Side-chain swaps in a nanobody against a helix-turn-helix regulator

The target is a helix-turn-helix transcriptional regulator from Enterobacterales.

Target sequence: MDKKYKIIRAREVMNLIGFRARSSFDYFYKDPENHFPAPVNITKSRYGWVSSEVDAWLAERLEARGRNNPGKDA

Starting nanobody, numbered sequentially along the chain: QVQLVESGGGLVQAGDSLTLSCAASGRTSSIRAAGWFRQHPGKEREFVASIIVLSGITYYADSVKGRFTISRDDVKNMVYLQMNSLKPEDTAVYYCAALARAPGGSDGGLEVYWGQGTQVTVSS

The predicted pose of the binder on its target:
């Protein structure tokens, strides 16, 4: 339980979801259409992401792309 | 480009176990998540299980929790679905899927790649 709330920083998130450029990742997670988890503050000046939320987002993206079809967004 | 080939399907009796395998090839280092879906006759494809490549975290549909286990062999680029306590309701074509970064695509270009499916039939 406690280990599921690990906070990971941007570089680790980028590795997990396949980004190479920080600016591309910044635009991505801030775009509400991507439904990416919001960051959390570790301190006043440091932030990261809950690792279990990032894992869940990846799973949901696979699920959504696998279940359904696009026609609506085209 | 990722190619996926399923194997291990077949005809079994209710209560039996069966292991499905999915061999991944091509740009396998681009895979971020992998999973299994199934399609019952006349129905839409539905989620069964997934595994996040780097963290190893797994997810399951409620209908298979406790009976099915997804796992992965990183060295062999294999994804497995161990199916225990099979029921006639598990009869379906099972598809392997991978969420991977598309070749030549920009950052965040995640695409889903599919195998051609393997039939599992569970008789009572």
């Amino acid at each position: 339980m406690d280990k599921k709330y690990k906070i990971i920083r941007a570089r680790e998130v980028m590795n997990l979801i396949g980004f190479r450029a920080r600016s591309s990742f910044d635009y991505f997670y801030k775009d509400p259409e991507n439904h990416f988890p919001a960051p959390v503050n570790i301190t006043k000046s440091r932030y990261g992401w809950v690792s279990s939320e990032v894992d869940a987002w990846l799973a949901e993206r696979l699920e959504a792309r696998g279940r359904n079809n696009p026609g609506k967004d085209a | 480009q990722v190619q996926l080939v399923e194997s291990g399907g077949g005809l079994v009796q209710a209560g039996d176990s069966l292991t499905l395998s999915c061999a991944a090839s091509g740009r396998t280092s681009s895979i971020r998540a992998a999973g299994w879906f199934r399609q019952h006759p006349g129905k839409e494809r539905e989620f069964v299980a997934s595994i996040i490549v780097l963290s190893g975290i797994t997810y399951y549909a409620d209908s298979v929790k406790g009976r099915f286990t997804i796992s992965r062999d990183d060295v062999k680029n294999m994804v497995y679905l161990q199916m225990n306590s099979l029921k006639p309701e598990d009869t379906a074509v099972y598809y392997c899927a991978a969420l991977a970064r598309a070749p030549g695509g920009s950052d965040g270009g995640l695409e889903v790649y599919w195998g051609q499916g393997t039939q599992v039939t569970v008789s009572s």

Every structure and binding effect here is a computer prediction, not a measurement.

Q: What does Ser30Ile + Ser106Asp do, when neither serine, in CDR1 or CDR3, steadily touches the target?

A: Computed binding goes up, and this design becomes the incumbent. Neither new side chain makes a steady contact, so the cause is unclear, though the nanobody's Arg32 gains a hydrogen bond to the backbone of target Leu16.

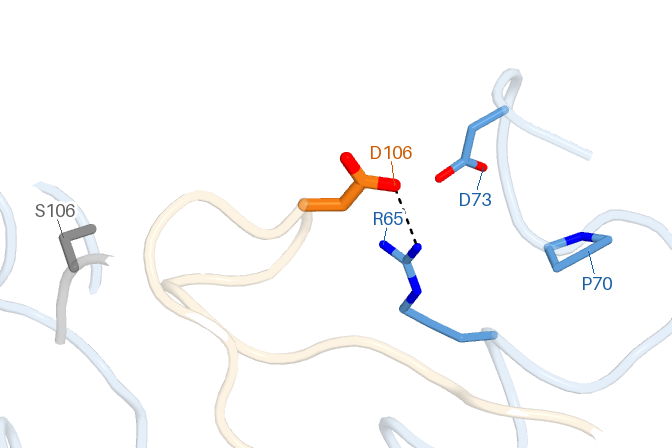
Ser106Asp near target Arg65, Pro70 and Asp73, with the old binder laid onto the new pose (old side chain gray, new orange, target blue). In every panel, a dashed line is a polar contact in that particular model; the description keeps to bonds found in a majority of the models.

Q: Arg32 bonds to target Leu16, CDR3's Arg101 bonds to the target's Asn15 backbone and lies against Gly18, and Gly109 grazes target Ile17 and Gly18. How does Arg32Leu + Arg101Ser + Gly109Leu fare?

A: It is a poorer predicted binder, so the incumbent stays. Leu32 meets target Ile17 and Leu58, but Ser101 and Leu109 find no steady partner. Losing the arginines' hydrogen bonds may be the cost.

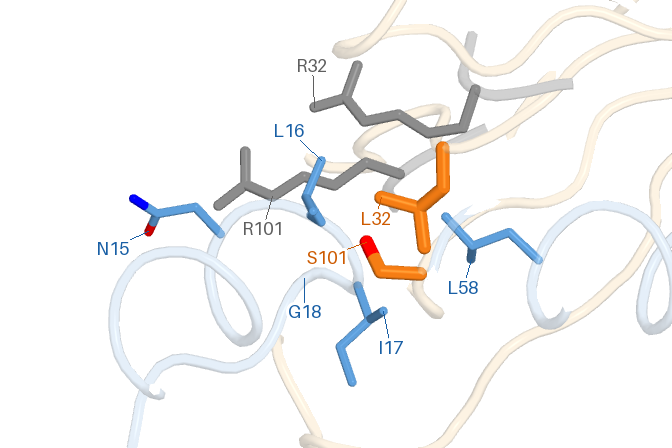
Arg32Leu + Arg101Ser beside target Asn15 through Gly18 and Leu58.

Q: CDR3's Pro103 has no lasting target contact. What about Pro103Tyr?

A: Computed binding rises, and the swap is kept. Tyr103 hydrogen-bonds to target Asn15 and rests on Gly18, Phe19 and Arg20. Its ring probably covers loop surface that proline left unused.

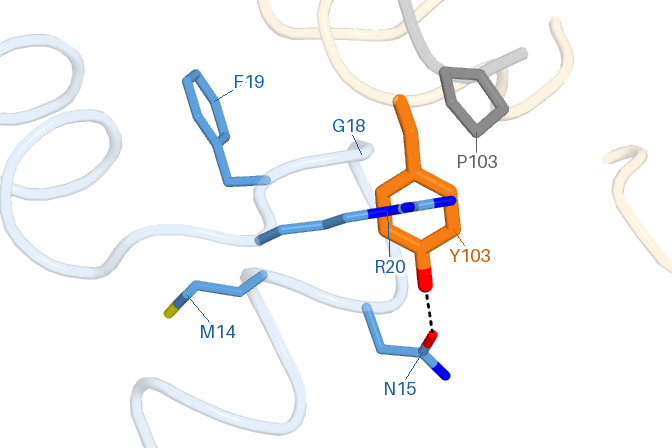
Pro103Tyr with target Asn15, Gly18, Phe19 and Arg20.

Q: CDR2's Tyr59 rests on target Ala59, while Arg101 bonds to target Asn15 and touches Gly18. What follows from Tyr59Phe + Arg101His?

A: Computed binding drops sharply, and the pair is discarded. Phe59 contacts target Asp55, Ala56 and Ala59, but His101 keeps only Gly18, and the nanobody's Tyr103 loses its Asn15 bond. Histidine may be too short, though the missing tyrosine hydroxyl could also matter.

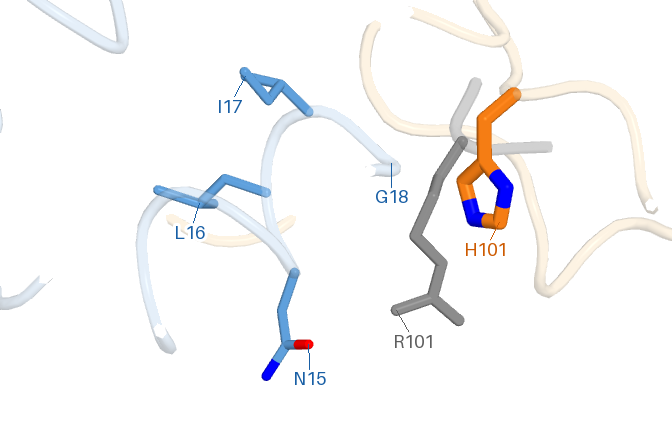
Arg101His beside target Asn15 through Gly18.

Q: CDR2's Ile52 sits against target Asp55, Leu58 and Ala59, and Gly109 skims the target's Ile17 and Gly18. How does Ile52Val + Gly109Leu compare?

A: It is a much poorer predicted binder and is dropped. Val52 reaches only Asp55, and Leu109 holds no steady contact. Thinner packing on the helix, a disturbed CDR3, or both could be responsible.

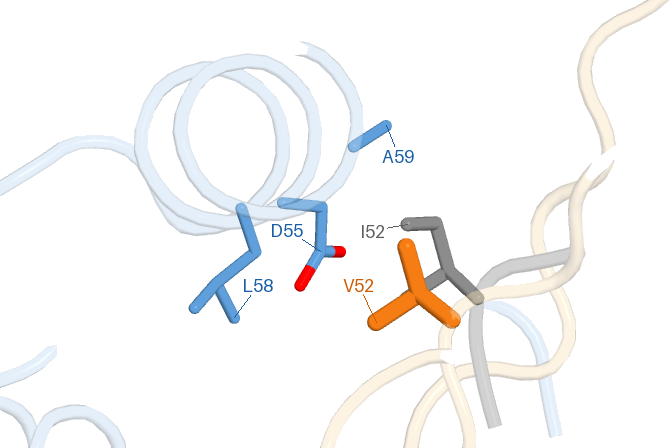
Ile52Val facing target Asp55, Leu58 and Ala59.

Q: Arg32 lies against target Leu16 and bonds to the backbone of Asn15 and Leu16. What does Arg32Glu do?

A: Computed binding falls steeply, so arginine stays. Glu32 still touches Leu16, but the hydrogen bonds vanish, as do those from the nanobody's Arg101 and Tyr103 to Asn15. Carbonyl oxygens at a helix end likely favor a positive donor, which glutamate is not.

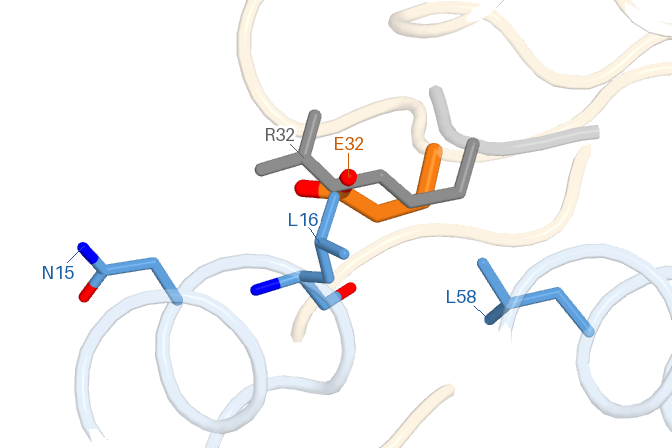
Arg32Glu near target Asn15, Leu16 and Leu58.

Q: CDR1's Ala33 and Ala34 only brush target Leu62. What comes of Ala33Val + Ala34Leu?

A: This is a better predicted binder and the new incumbent. Val33 nestles against target Leu58 and Leu62, while Leu34 remains marginal. Valine plausibly fills space over this hydrophobic helix face.

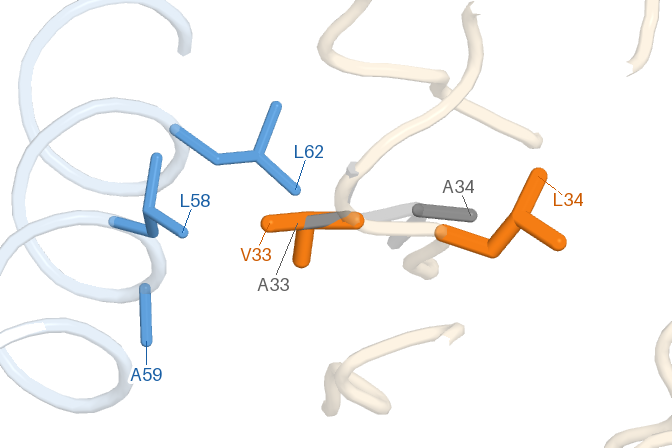
Ala33Val + Ala34Leu by target Leu58, Ala59 and Leu62.

Q: With Arg32 still bonded to the backbone of target Asn15 and Leu16, how does Arg32Asp fare?

A: Computed binding goes far down, and the incumbent stands. Asp32 touches only target Leu58, and CDR3 loses backbone bonds to target Ile17 and Gly18. Like glutamate, aspartate presumably fails because it cannot donate hydrogen bonds.

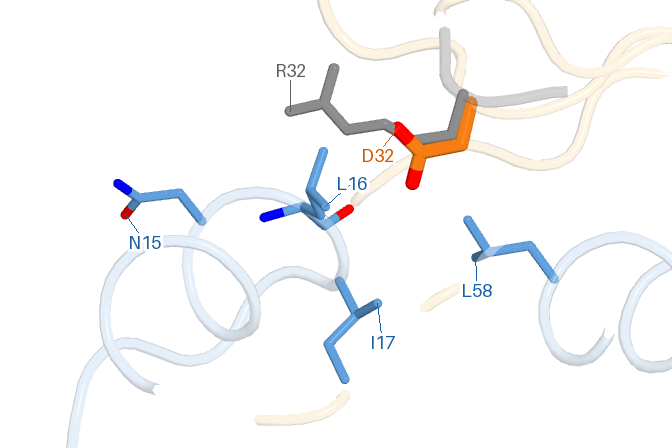
Arg32Asp near target Asn15, Leu16, Ile17 and Leu58.

Q: CDR2's Leu54 makes only glancing contact with target Leu16. What about Leu54Phe?

A: The result is a poorer predicted binder and is set aside. Phe54 does settle on Leu16, but the nanobody's Arg101 loses its bond to the Asn15 backbone and Tyr103 leaves Gly18 and Phe19. The local gain may be outweighed by those losses.

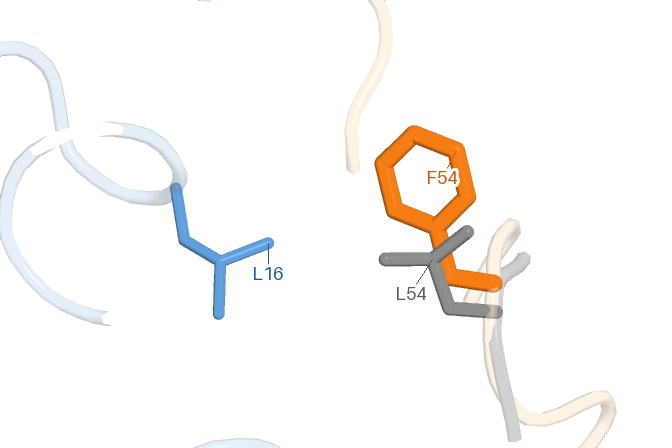
Leu54Phe beside target Leu16.

Q: Val33 contacts target Leu58 and Leu62. What happens with Val33Ala?

A: Computed binding goes down, so valine remains. Ala33 hardly reaches Leu62. This lone reversal shows that valine contributes in its own right, probably through hydrophobic packing.

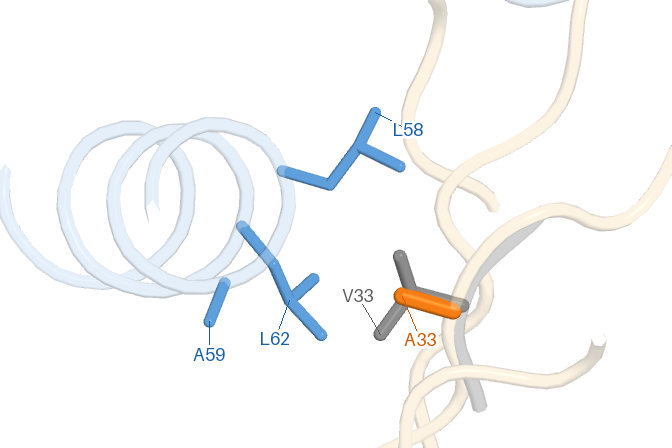
Val33Ala facing target Leu58, Ala59 and Leu62.

Q: CDR1's Gly35 grazes target Leu62, and Tyr103 bonds to target Asn15 and covers Gly18 through Arg20. What does Gly35Asp + Tyr103Thr bring?

A: It is a far poorer predicted binder and is rejected. The complex cannot be modelled reliably, so new contacts are unknown. Either a charge near Leu62 or the lost ring might be to blame.

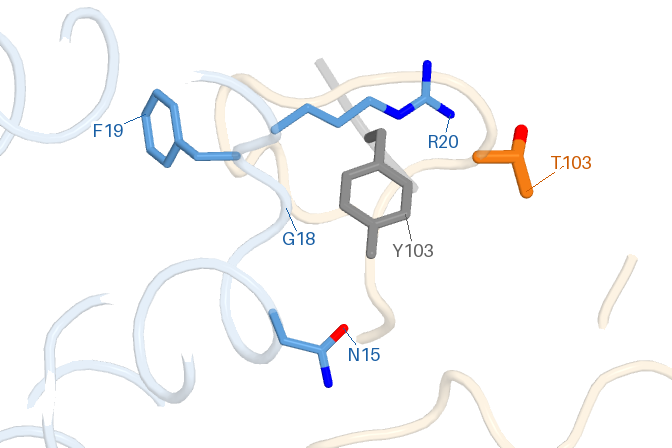
Tyr103Thr near target Asn15, Gly18, Phe19 and Arg20, with the variant laid onto the earlier design's pose.

Q: In CDR3, Leu99 contacts target Leu58, Arg61 and Leu62, while Leu110 contacts target Ile17, Trp57 and Leu58 and bonds through its backbone to Arg65. How does Leu99Gln + Leu110Thr do?

A: Computed binding declines greatly, and both leucines stay. Gln99 adds a hydrogen bond to the Leu58 backbone but leaves Arg61. Thr110 adds one to Arg65 but leaves Trp57 and Leu58. Polar bonds seem a poor trade for packing on this greasy patch.

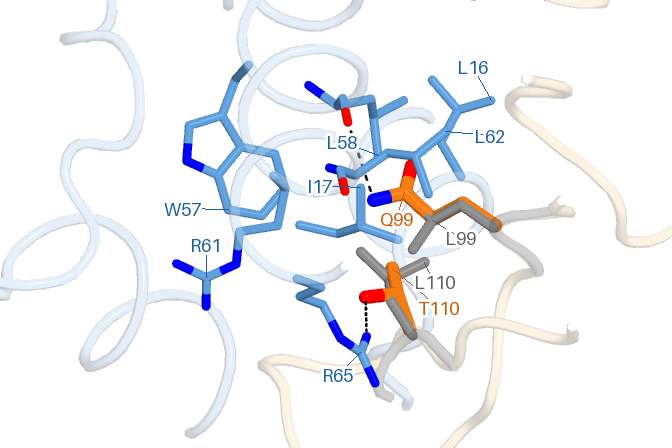
Leu99Gln + Leu110Thr among target Ile17, Trp57, Leu58, Arg61, Leu62 and Arg65.

Q: Leu99 spans target Leu58, Arg61 and Leu62, and CDR3's Glu111 skims target Arg65. What about Leu99Ile + Glu111Asp?

A: This is a much poorer predicted binder, leaving the incumbent in place. Ile99 keeps only Leu62, and Asp111 has no steady partner. Leucine's shape may matter as well as its hydrophobicity, though neither swap is tested alone.

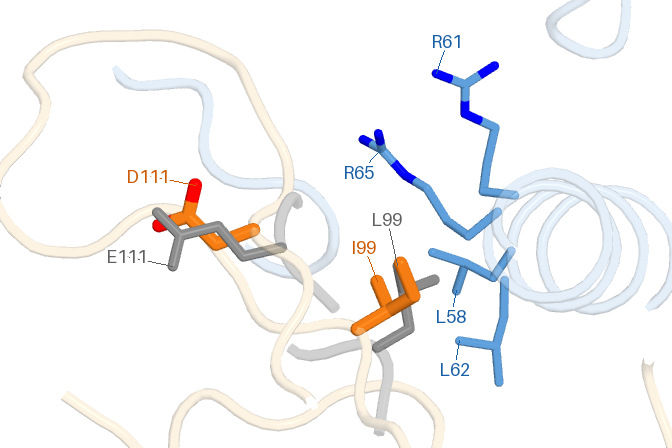
Leu99Ile + Glu111Asp near target Leu58, Arg61, Leu62 and Arg65.

Q: CDR2's Ile57 brushes target Asp55, CDR3's Ala100 has no steady contact, and Gly104 shares a backbone bond with target Gly18. What does Ile57Ala + Ala100Gly + Gly104Trp do?

A: Computed binding goes up, and all three are carried forward. Ala57 and Gly100 stay as uninvolved as their predecessors. Trp104 spreads over target Gly18, Phe19 and Arg20, while the nanobody's Tyr103 leaves Gly18 and Phe19. The broader ring may cover this loop better, but the credit cannot be separated.

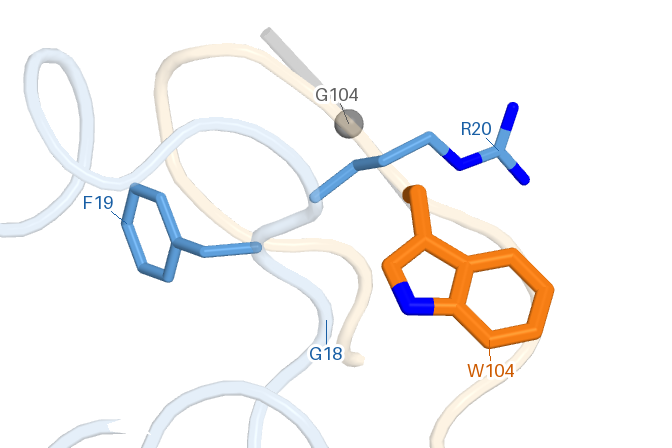
Gly104Trp with target Gly18, Phe19 and Arg20.

Q: Val33 meets target Leu58 and Leu62, Arg101 meets target Ile17 and Gly18, and Gly108 skirts target Ile17 through Phe19. How does Val33Met + Arg101Met + Gly108Thr compare?

A: Computed binding plunges, and none is kept. No trustworthy arrangement of the complex emerges, so contacts cannot explain the drop. Crowding or the loss of arginine's charge are possibilities.

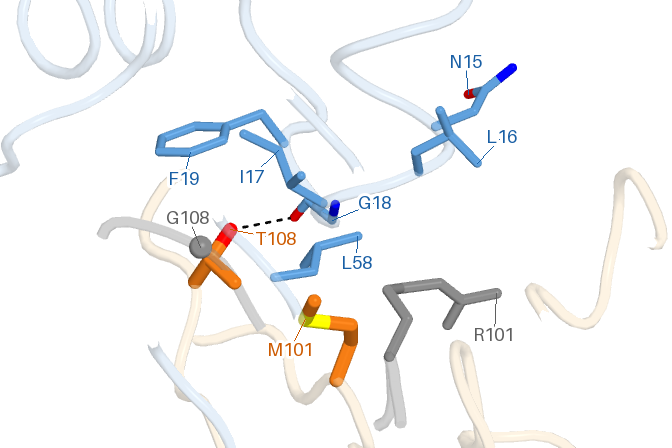
Arg101Met + Gly108Thr near target Asn15 through Phe19 and Leu58.

Q: Arg32 bonds to the backbone of target Asn15 and Leu16, and Trp104 covers target Gly18 through Arg20. What follows from Arg32Lys + Trp104Tyr?

A: It is a far poorer predicted binder, so the incumbent holds. Lys32 still touches Leu16 but bonds only to Asn15, and Tyr104 makes no lasting contact. Keeping charge and aromaticity is apparently not enough, although either swap could dominate.

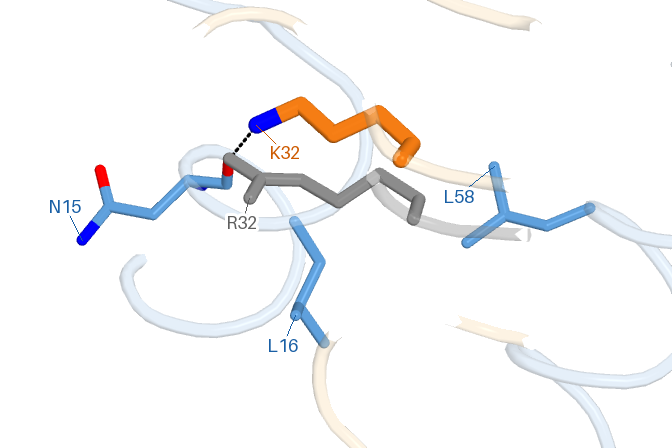
Arg32Lys beside target Asn15, Leu16 and Leu58.

Q: Trp104 lies on target Gly18 through Arg20, and Asp106 now hydrogen-bonds to target Ser24. What does Trp104Gly + Asp106Ser do?

A: Computed binding goes down, and the pair is not adopted. Gly104 has no steady contact, Ser106 just grazes Gly18, and CDR3 loses backbone bonds to Ile17 and Gly18. The original residues at these positions likely hold the loop less securely.

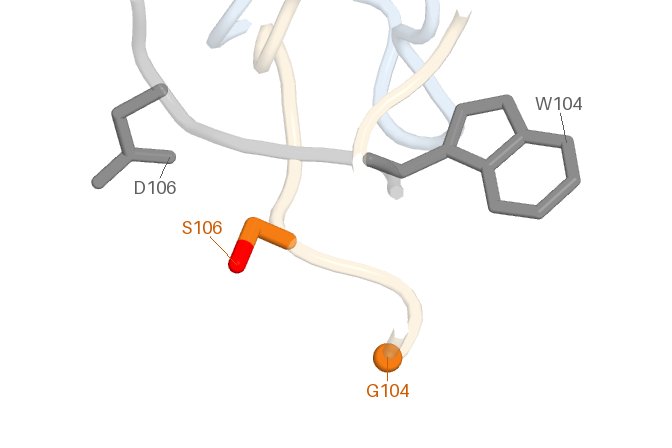
Trp104Gly + Asp106Ser, with the old binder laid onto the new pose and no target residue close enough to draw.

The best design carries Ser30Ile + Ala33Val + Ala34Leu + Ile57Ala + Ala100Gly + Pro103Tyr + Gly104Trp + Ser106Asp. It is a far better predicted binder than the start, with a confidently modelled interface.

Final sequence: QVQLVESGGGLVQAGDSLTLSCAASGRTSIIRVLGWFRQHPGKEREFVASIIVLSGATYYADSVKGRFTISRDDVKNMVYLQMNSLKPEDTAVYYCAALGRAYWGDDGGLEVYWGQGTQVTVSS

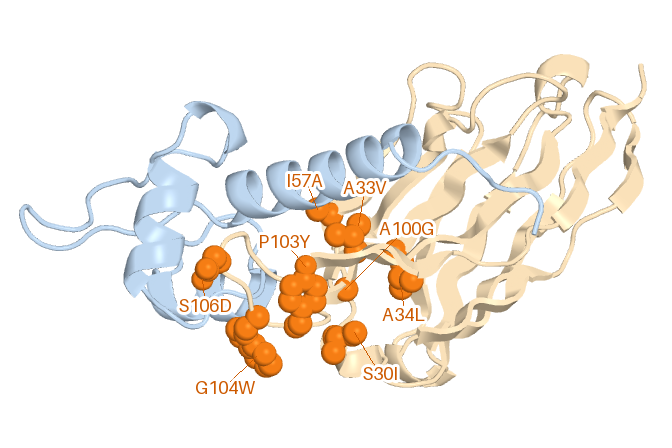
The final complex, target pale blue and binder pale orange, with side chains that differ from the start as orange spheres.

Against the target's helix from Asp55 to Gly66, the predictions favor well-fitted hydrophobic side chains: the nanobody's Val33, Ile52, Leu99 and Leu110, supported by Phe37, Phe47, Val112 and Trp114. The nanobody's Ser55 and Tyr59 add hydrogen bonds at the edge.

At target Asn15 through Arg20, they favor Arg32 donating to the backbone, Arg101 alongside Ile17 and Gly18, and a broad ring over the loop, first Tyr103 and then Trp104. The nanobody's Gly105 and Gly109 pair with the target backbone, and Asp106 reaches target Ser24.

The clearest things to avoid are an acid at nanobody position 32, alanine at 33 and phenylalanine at 54. Combined swaps also caution against replacing Arg101, Leu99 or Leu110, or enlarging Gly35, Gly108 or Gly109.